Biochemist: The target is a nonstructural protein from Microviridae sp., with this sequence: MKLTIFSIYDEKAQAFITPFALPQAGMAMRTFADCCNNPEHAFGKHPHDYTLFQIGEFDDETAAITPTKKPLGNGVEFVALELADKQEQLEMTAALDEQEEKTDDVTGTAFPANA

The starting antibody Fv is: VH: QVQLQQSDAELVKPGASVKISCKASGYNLTDSFMHWAKQKPEQGLEWIGYILLKYRITKYNEKFKGKATLTADKSSSTAYMQLNSLTSEDSAVYFCKRNAYPHWGQGTTLTVSS VL: DIQMTQSPASLSVSVGETVTITCRASENINDDFAWYQQKQGKSPQLLVYAASKLLDGVPSRFSGSGSGTQYSLKINSLQSEDFGSYYCQHRDYPFLTFGGGTRLEIK

The two are predicted to dock like this:
Amino acid sequence: MKLTIFSIYDEKAQAFITPFALPQAGMAMRTFADCCNNPEHAFGKHPHDYTLFQIGEFDDETAAITPTKKPLGNGVEFVALELADKQEQLEMTAALDEQEEKTDDVTGTAFPANA
Amino acid sequence: QVQLQQSDAELVKPGASVKISCKASGYNLTDSFMHWAKQKPEQGLEWIGYILLKYRITKYNEKFKGKATLTADKSSSTAYMQLNSLTSEDSAVYFCKRNAYPHWGQGTTLTVSS
Amino acid sequence: DIQMTQSPASLSVSVGETVTITCRASENINDDFAWYQQKQGKSPQLLVYAASKLLDGVPSRFSGSGSGTQYSLKINSLQSEDFGSYYCQHRDYPFLTFGGGTRLEIK
């Protein structure tokens, strides 16, 4: 099995933090996003200072490490992603609400609230 | 109402560049991702990249680095995609889209022909 | 990078049949997953978002399901207006990945 090695570049410290390994990049990006969107976390206080990187792969059968250096995203991109999710939900809800406002009482009945 | 109005179809020669526009209305262009996608006939959609104008961040699918350049102008509420060094492989319909869903532009057909 | 494999690439079916279109991801993904219908010459139109939520106005014969690496769009009792192309889309922080598409044709 290969694990992916990650680190986070701290712009103020001009250094990468101690690396960590996860089975896939999506797990690292989700955890990093949670930190960037948490105002009590250091990343959440200054998300623009932090950038998530993929820095290698680790083979747990051979102990081989294959280095790379691939930026996955800056903290502000993950803050913007959470905002995008909210915009999308509001637009789905606004379209439904707009339809209900415009629906003539004679033309029909909206379904009950969704589960 | 969110609307994305793209520029008209283009017929261009190989080696040229083209700049496709996407005018956004019904929201503030700086508050959302603006994605671009390519669709060739009989093929699926390919994600090109996005611009996040608020932070002046662009991100590209590696396949399109050097081919596409994404920009935007806040005052005109318009996003742009420039395609360079055109070949017949760039002939496709190009879409802009806000965030992941639901809004798409109507598409801009690019034909690269000698 | 996540790769999406959509199958089948094309189907030739009759009105009234039930079809299932599948997208398979190269690794586990979340449910930030959508299905689009595209008529020839038009932009894609959203059918399903969040893997299983039907956009208001989409007929109930459409349904989405899935988790992990496999996601499906099912069309029960296919109607003549359902012919066209179908695409899956996944958003993976903050990248978009599309399936290769499925062309649904009348038999």

Structural biologist: The structures and binding changes all come from a model's predictions for each variant, not from measurement.

Biochemist: Numbering each chain sequentially, what does light N30→R do?

Structural biologist: It scores level with the start, which remains the incumbent. In CDR-L1, asparagine grazes target R30. Arginine packs against it but brings two positive charges together, so the effects may cancel.

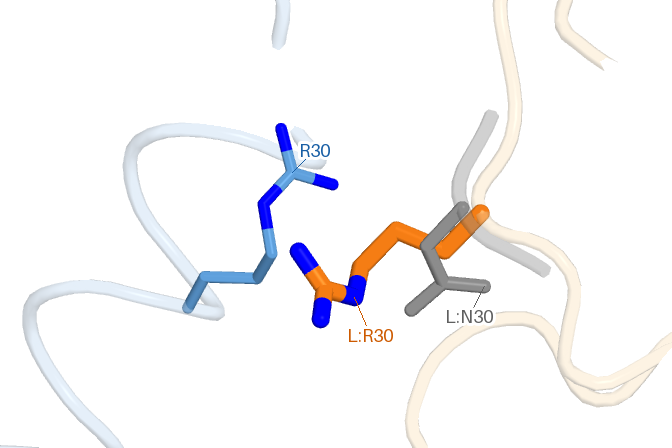
Light N30→R beside target R30, with the old side chain gray, the new one orange and the target blue. Each close-up shows one of several predicted models, with close polar atoms joined by dashes; the text goes by what most predictions agree on, which may be fewer bonds.

Biochemist: And heavy Y101→I, in CDR-H3?

Structural biologist: That is computed to be unfavorable. Tyrosine rests on target E88; isoleucine keeps that contact, adds a backbone hydrogen bond to it and reaches target M92. But the pose shifts, and despite other new contacts, heavy D31 and S32 lose their hydrogen bonds to target Q87. The rearrangement may cost more than it gains.

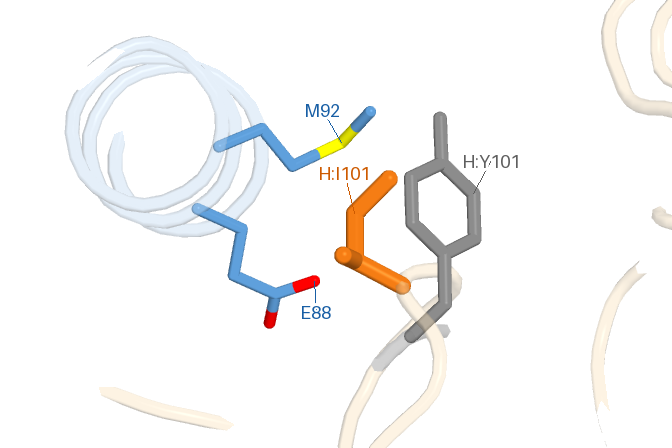
Heavy Y101→I with target E88 and M92.

Biochemist: What about light R91→N?

Structural biologist: This mutant is far less likely to bind, by the model. The CDR-L3 arginine lies against target L81 and forms salt bridges with target D85 and E88. Short, neutral asparagine probably cannot serve that acidic patch, though the mutant has no reliable pose to inspect.

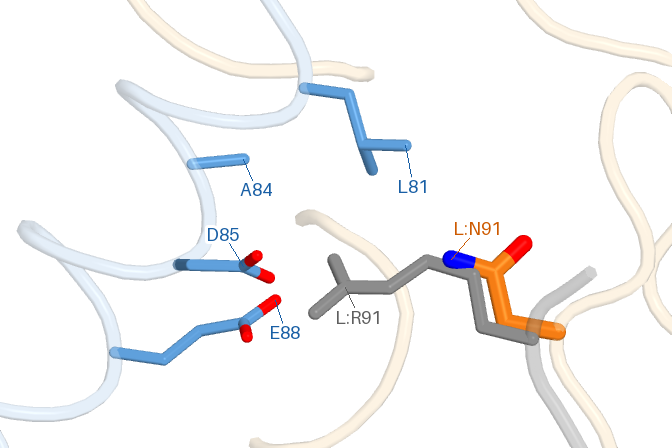
Light R91→N overlaid on the earlier pose, with target L81, A84, D85 and E88.

Biochemist: How does light D32→I fare?

Structural biologist: It scores far below the incumbent. This CDR-L1 aspartate sits near target D85, so removing its charge might seem helpful, yet the model can no longer place the antibody with confidence. The contacts don't explain why.

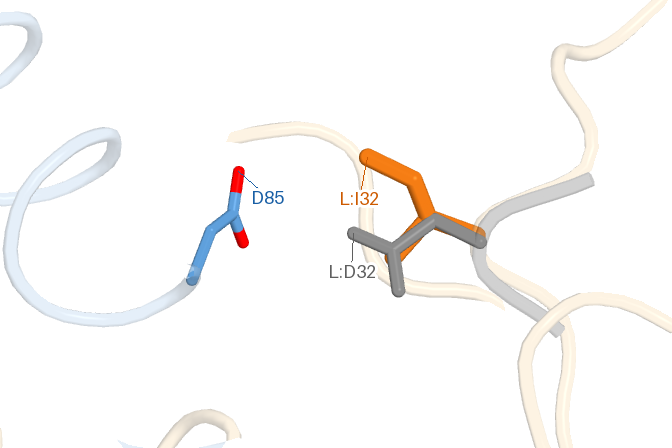
Light D32→I overlaid on the earlier pose, with target D85.

Biochemist: And light E27→V, in the same loop?

Structural biologist: The prediction is essentially unchanged. Both side chains only brush target Q24, which suggests little is at stake.

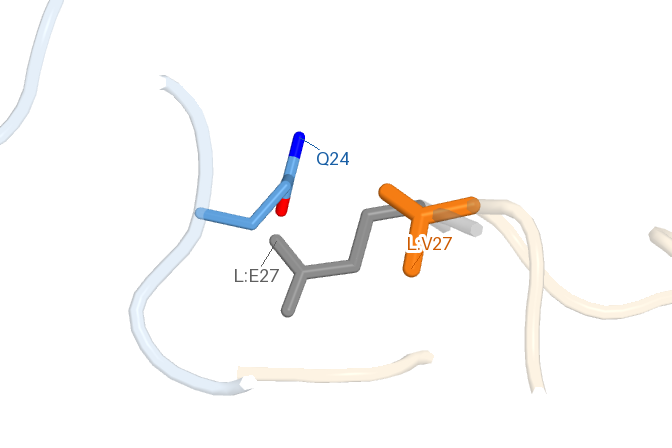
Light E27→V beside target Q24.

Biochemist: What happens with light D92→E?

Structural biologist: It is computed to be neutral, so the starting design stays. In CDR-L3, aspartate skims target M29. Glutamate keeps the charge and also reaches target G26, but both contacts are marginal.

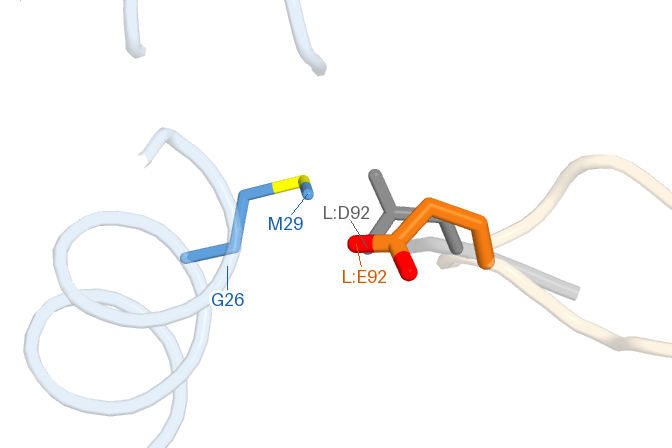
Light D92→E with target G26 and M29.

Biochemist: What about heavy A100→K?

Structural biologist: It scores above the start and becomes the incumbent. This CDR-H3 position keeps its backbone hydrogen bond to target E88, while lysine adds a salt bridge to target D85. Heavy Y101 and P102 also gain contacts with target E88. A positive charge facing this acidic helical stretch seems to outweigh the loss of hydrogen bonds from heavy D31 and S32 to target Q87.

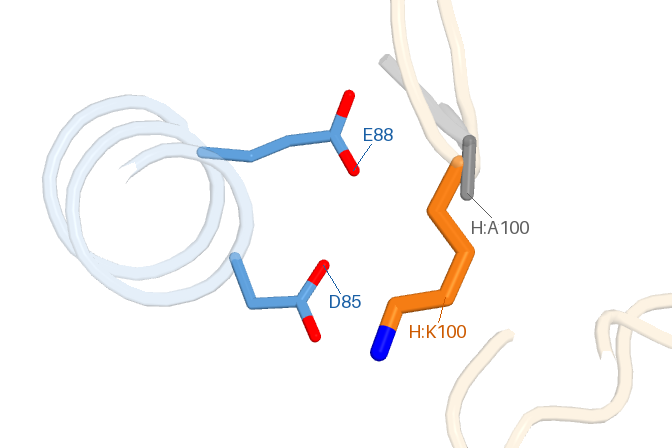
Heavy A100→K with target D85 and E88.

Biochemist: With that lysine carried forward, what does heavy Y55→L do?

Structural biologist: It scores about even and is not kept. Either CDR-H2 side chain covers target V76, so leucine may supply enough nonpolar surface. Nearby, target E77 trades a hydrogen bond with heavy Y50 for one with light Y93, and heavy L52 loses its packing.

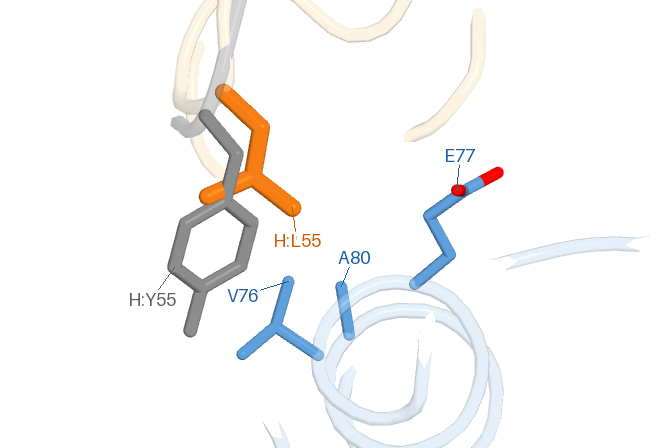
Heavy Y55→L with target V76, E77 and A80.

Biochemist: And the framework substitution light Y49→W?

Structural biologist: By the model, binding is about as likely as before, so tyrosine stays. Both rings lie against target M92. The larger tryptophan also meets target Q89, without evident benefit.

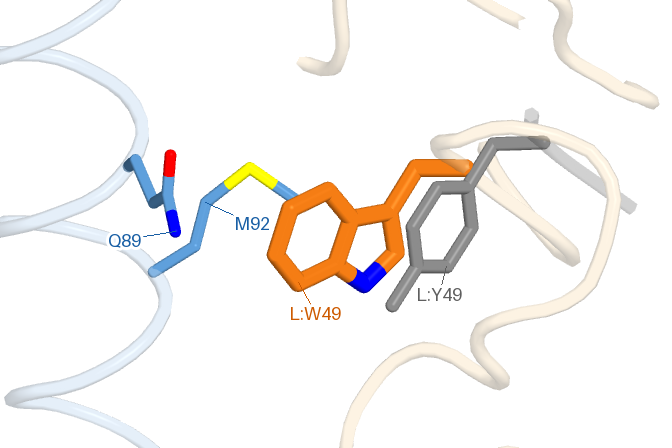
Light Y49→W with target Q89 and M92.

Biochemist: How does heavy Y50→K come out?

Structural biologist: It is computed to be strongly unfavorable. The CDR-H2 tyrosine hydrogen-bonds to target E77. Lysine could in principle pair with that glutamate, but no dependable pose emerges. The ring's shape and bulk may matter more here than charge.

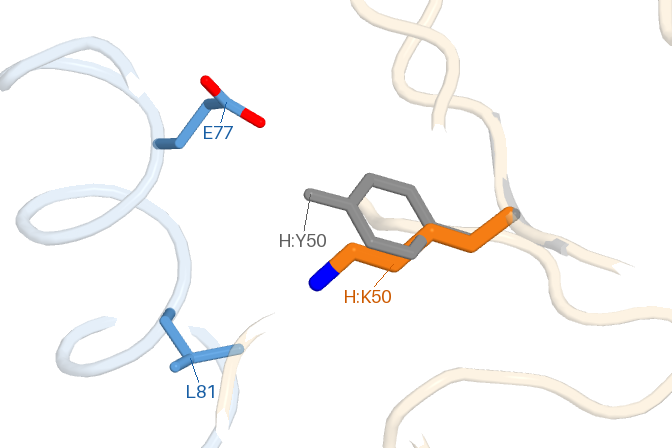
Heavy Y50→K overlaid on the earlier pose, with target E77 and L81.

Biochemist: What about heavy F33→L, in CDR-H1?

Structural biologist: The model makes this mutant less likely to bind. Phenylalanine spans target A80, L81 and A84, whereas leucine reaches only the target's L81. Small alanines leave room on a helix face, which a broad ring probably fills better.

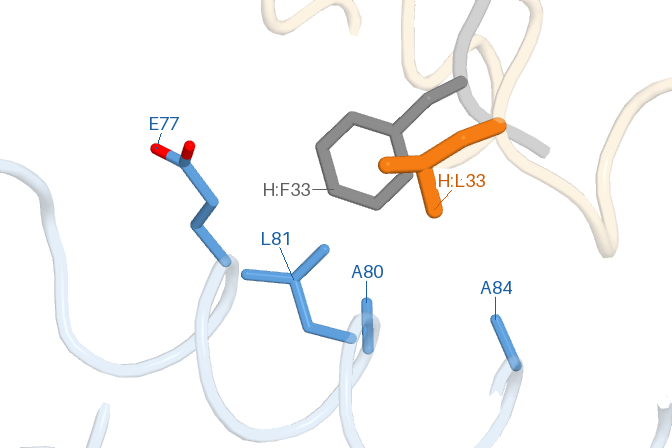
Heavy F33→L with target E77, A80, L81 and A84.

Biochemist: And heavy L52→V?

Structural biologist: That scores far below the incumbent. Leucine in CDR-H2 nestles against target E77 and A80. Valine is shorter and branches nearer the backbone, so it may fit poorly, but its pose is too uncertain to tell.

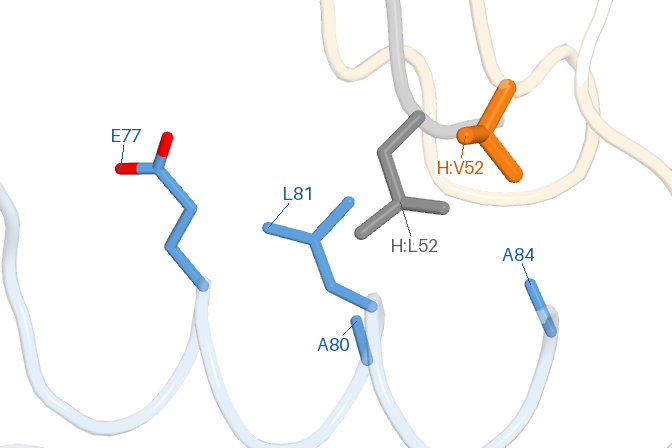
Heavy L52→V with target E77, A80, L81 and A84.

Biochemist: What does heavy I57→N do in that loop?

Structural biologist: Binding becomes much less likely, by the model. Isoleucine packs against target E77, perhaps along its nonpolar stem, which polar asparagine would suit less well. There is no trustworthy pose to confirm this.

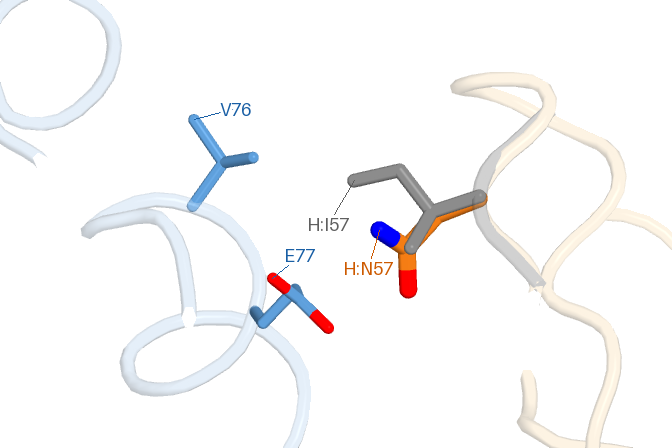
Heavy I57→N overlaid on the earlier pose, with target V76 and E77.

Biochemist: How about heavy R98→Y?

Structural biologist: The substitution is computed to be unfavorable. Arginine in CDR-H3 makes a salt bridge with target E91, while tyrosine merely grazes target E88. Losing the charge pair is the likely cost.

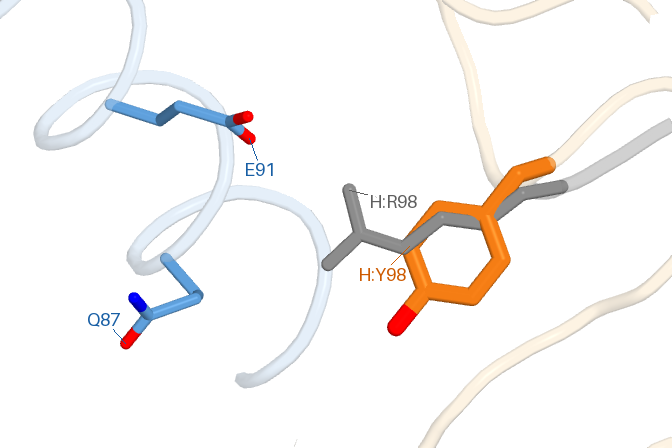
Heavy R98→Y with target Q87 and E91.

Biochemist: And heavy K59→M?

Structural biologist: It scores below the incumbent. The CDR-H2 lysine's salt bridge to target E77 disappears, and methionine settles against target M29 in a shifted pose. Heavy Y50 and L52 also let go of target E77, and new packing elsewhere apparently fails to compensate.

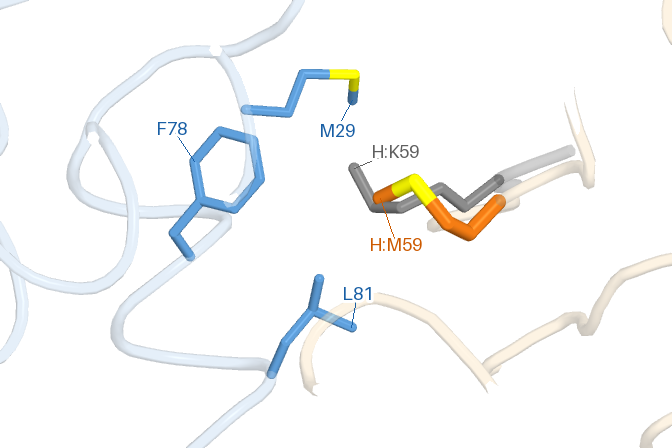
Heavy K59→M, the old binder overlaid on the new pose, with target M29, F78 and L81.

Biochemist: What happens with light Y93→G?

Structural biologist: This mutant is more likely to bind, by the model, and becomes the incumbent. The CDR-L3 tyrosine contacts target M29, R30, A33, F78 and L81; glycine hardly touches that patch. However, light D92 now packs against target M29, light P94 meets target F78, and light D1 regains a salt bridge with target K70. Less bulk or a more flexible backbone may let the neighbors settle closer.

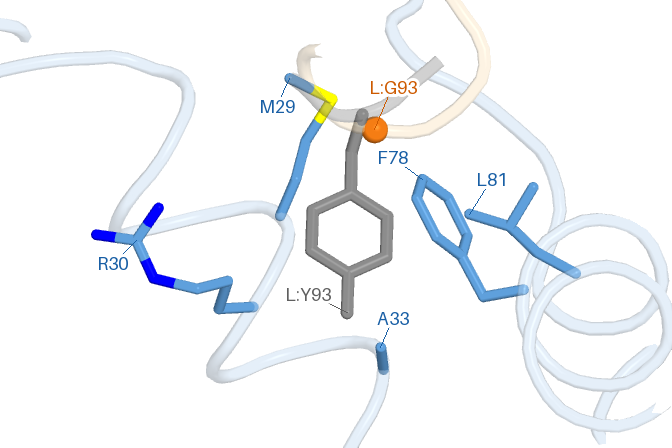
Light Y93→G with target M29, R30, A33, F78 and L81.

Biochemist: Which design is best overall?

Structural biologist: The one carrying heavy A100→K and light Y93→G, which scores far above the start and has a confidently predicted interface: VH: QVQLQQSDAELVKPGASVKISCKASGYNLTDSFMHWAKQKPEQGLEWIGYILLKYRITKYNEKFKGKATLTADKSSSTAYMQLNSLTSEDSAVYFCKRNKYPHWGQGTTLTVSS VL: DIQMTQSPASLSVSVGETVTITCRASENINDDFAWYQQKQGKSPQLLVYAASKLLDGVPSRFSGSGSGTQYSLKINSLQSEDFGSYYCQHRDGPFLTFGGGTRLEIK

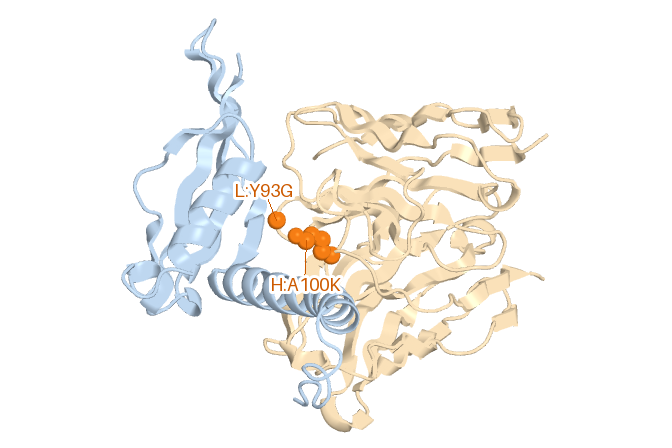
The final complex, target pale blue and binder pale orange, with the changed side chains as orange spheres.

Biochemist: So what does this target want from a binder?

Structural biologist: The predictions favor positive side chains facing its acidic helical residues: heavy K59 at target E77, heavy K100 and light R91 at target D85, and heavy R98 at target E91. They also favor well-fitted packing, with aromatic heavy F33 over target A80 and L81, and aliphatic heavy L52 and I57 joining the hydrogen-bonding heavy Y50 around target E77. At light 93 they prefer glycine to tyrosine, leaving its neighbors to cover target M29 and F78.

They argue against removing those salt bridges, shrinking heavy F33 or L52, making heavy I57 polar, putting lysine at heavy 50, or replacing light D32 or heavy Y101 with isoleucine. Light 27, 30, 49 and 92 and heavy 55 tolerate the substitutions tried, with no predicted gain.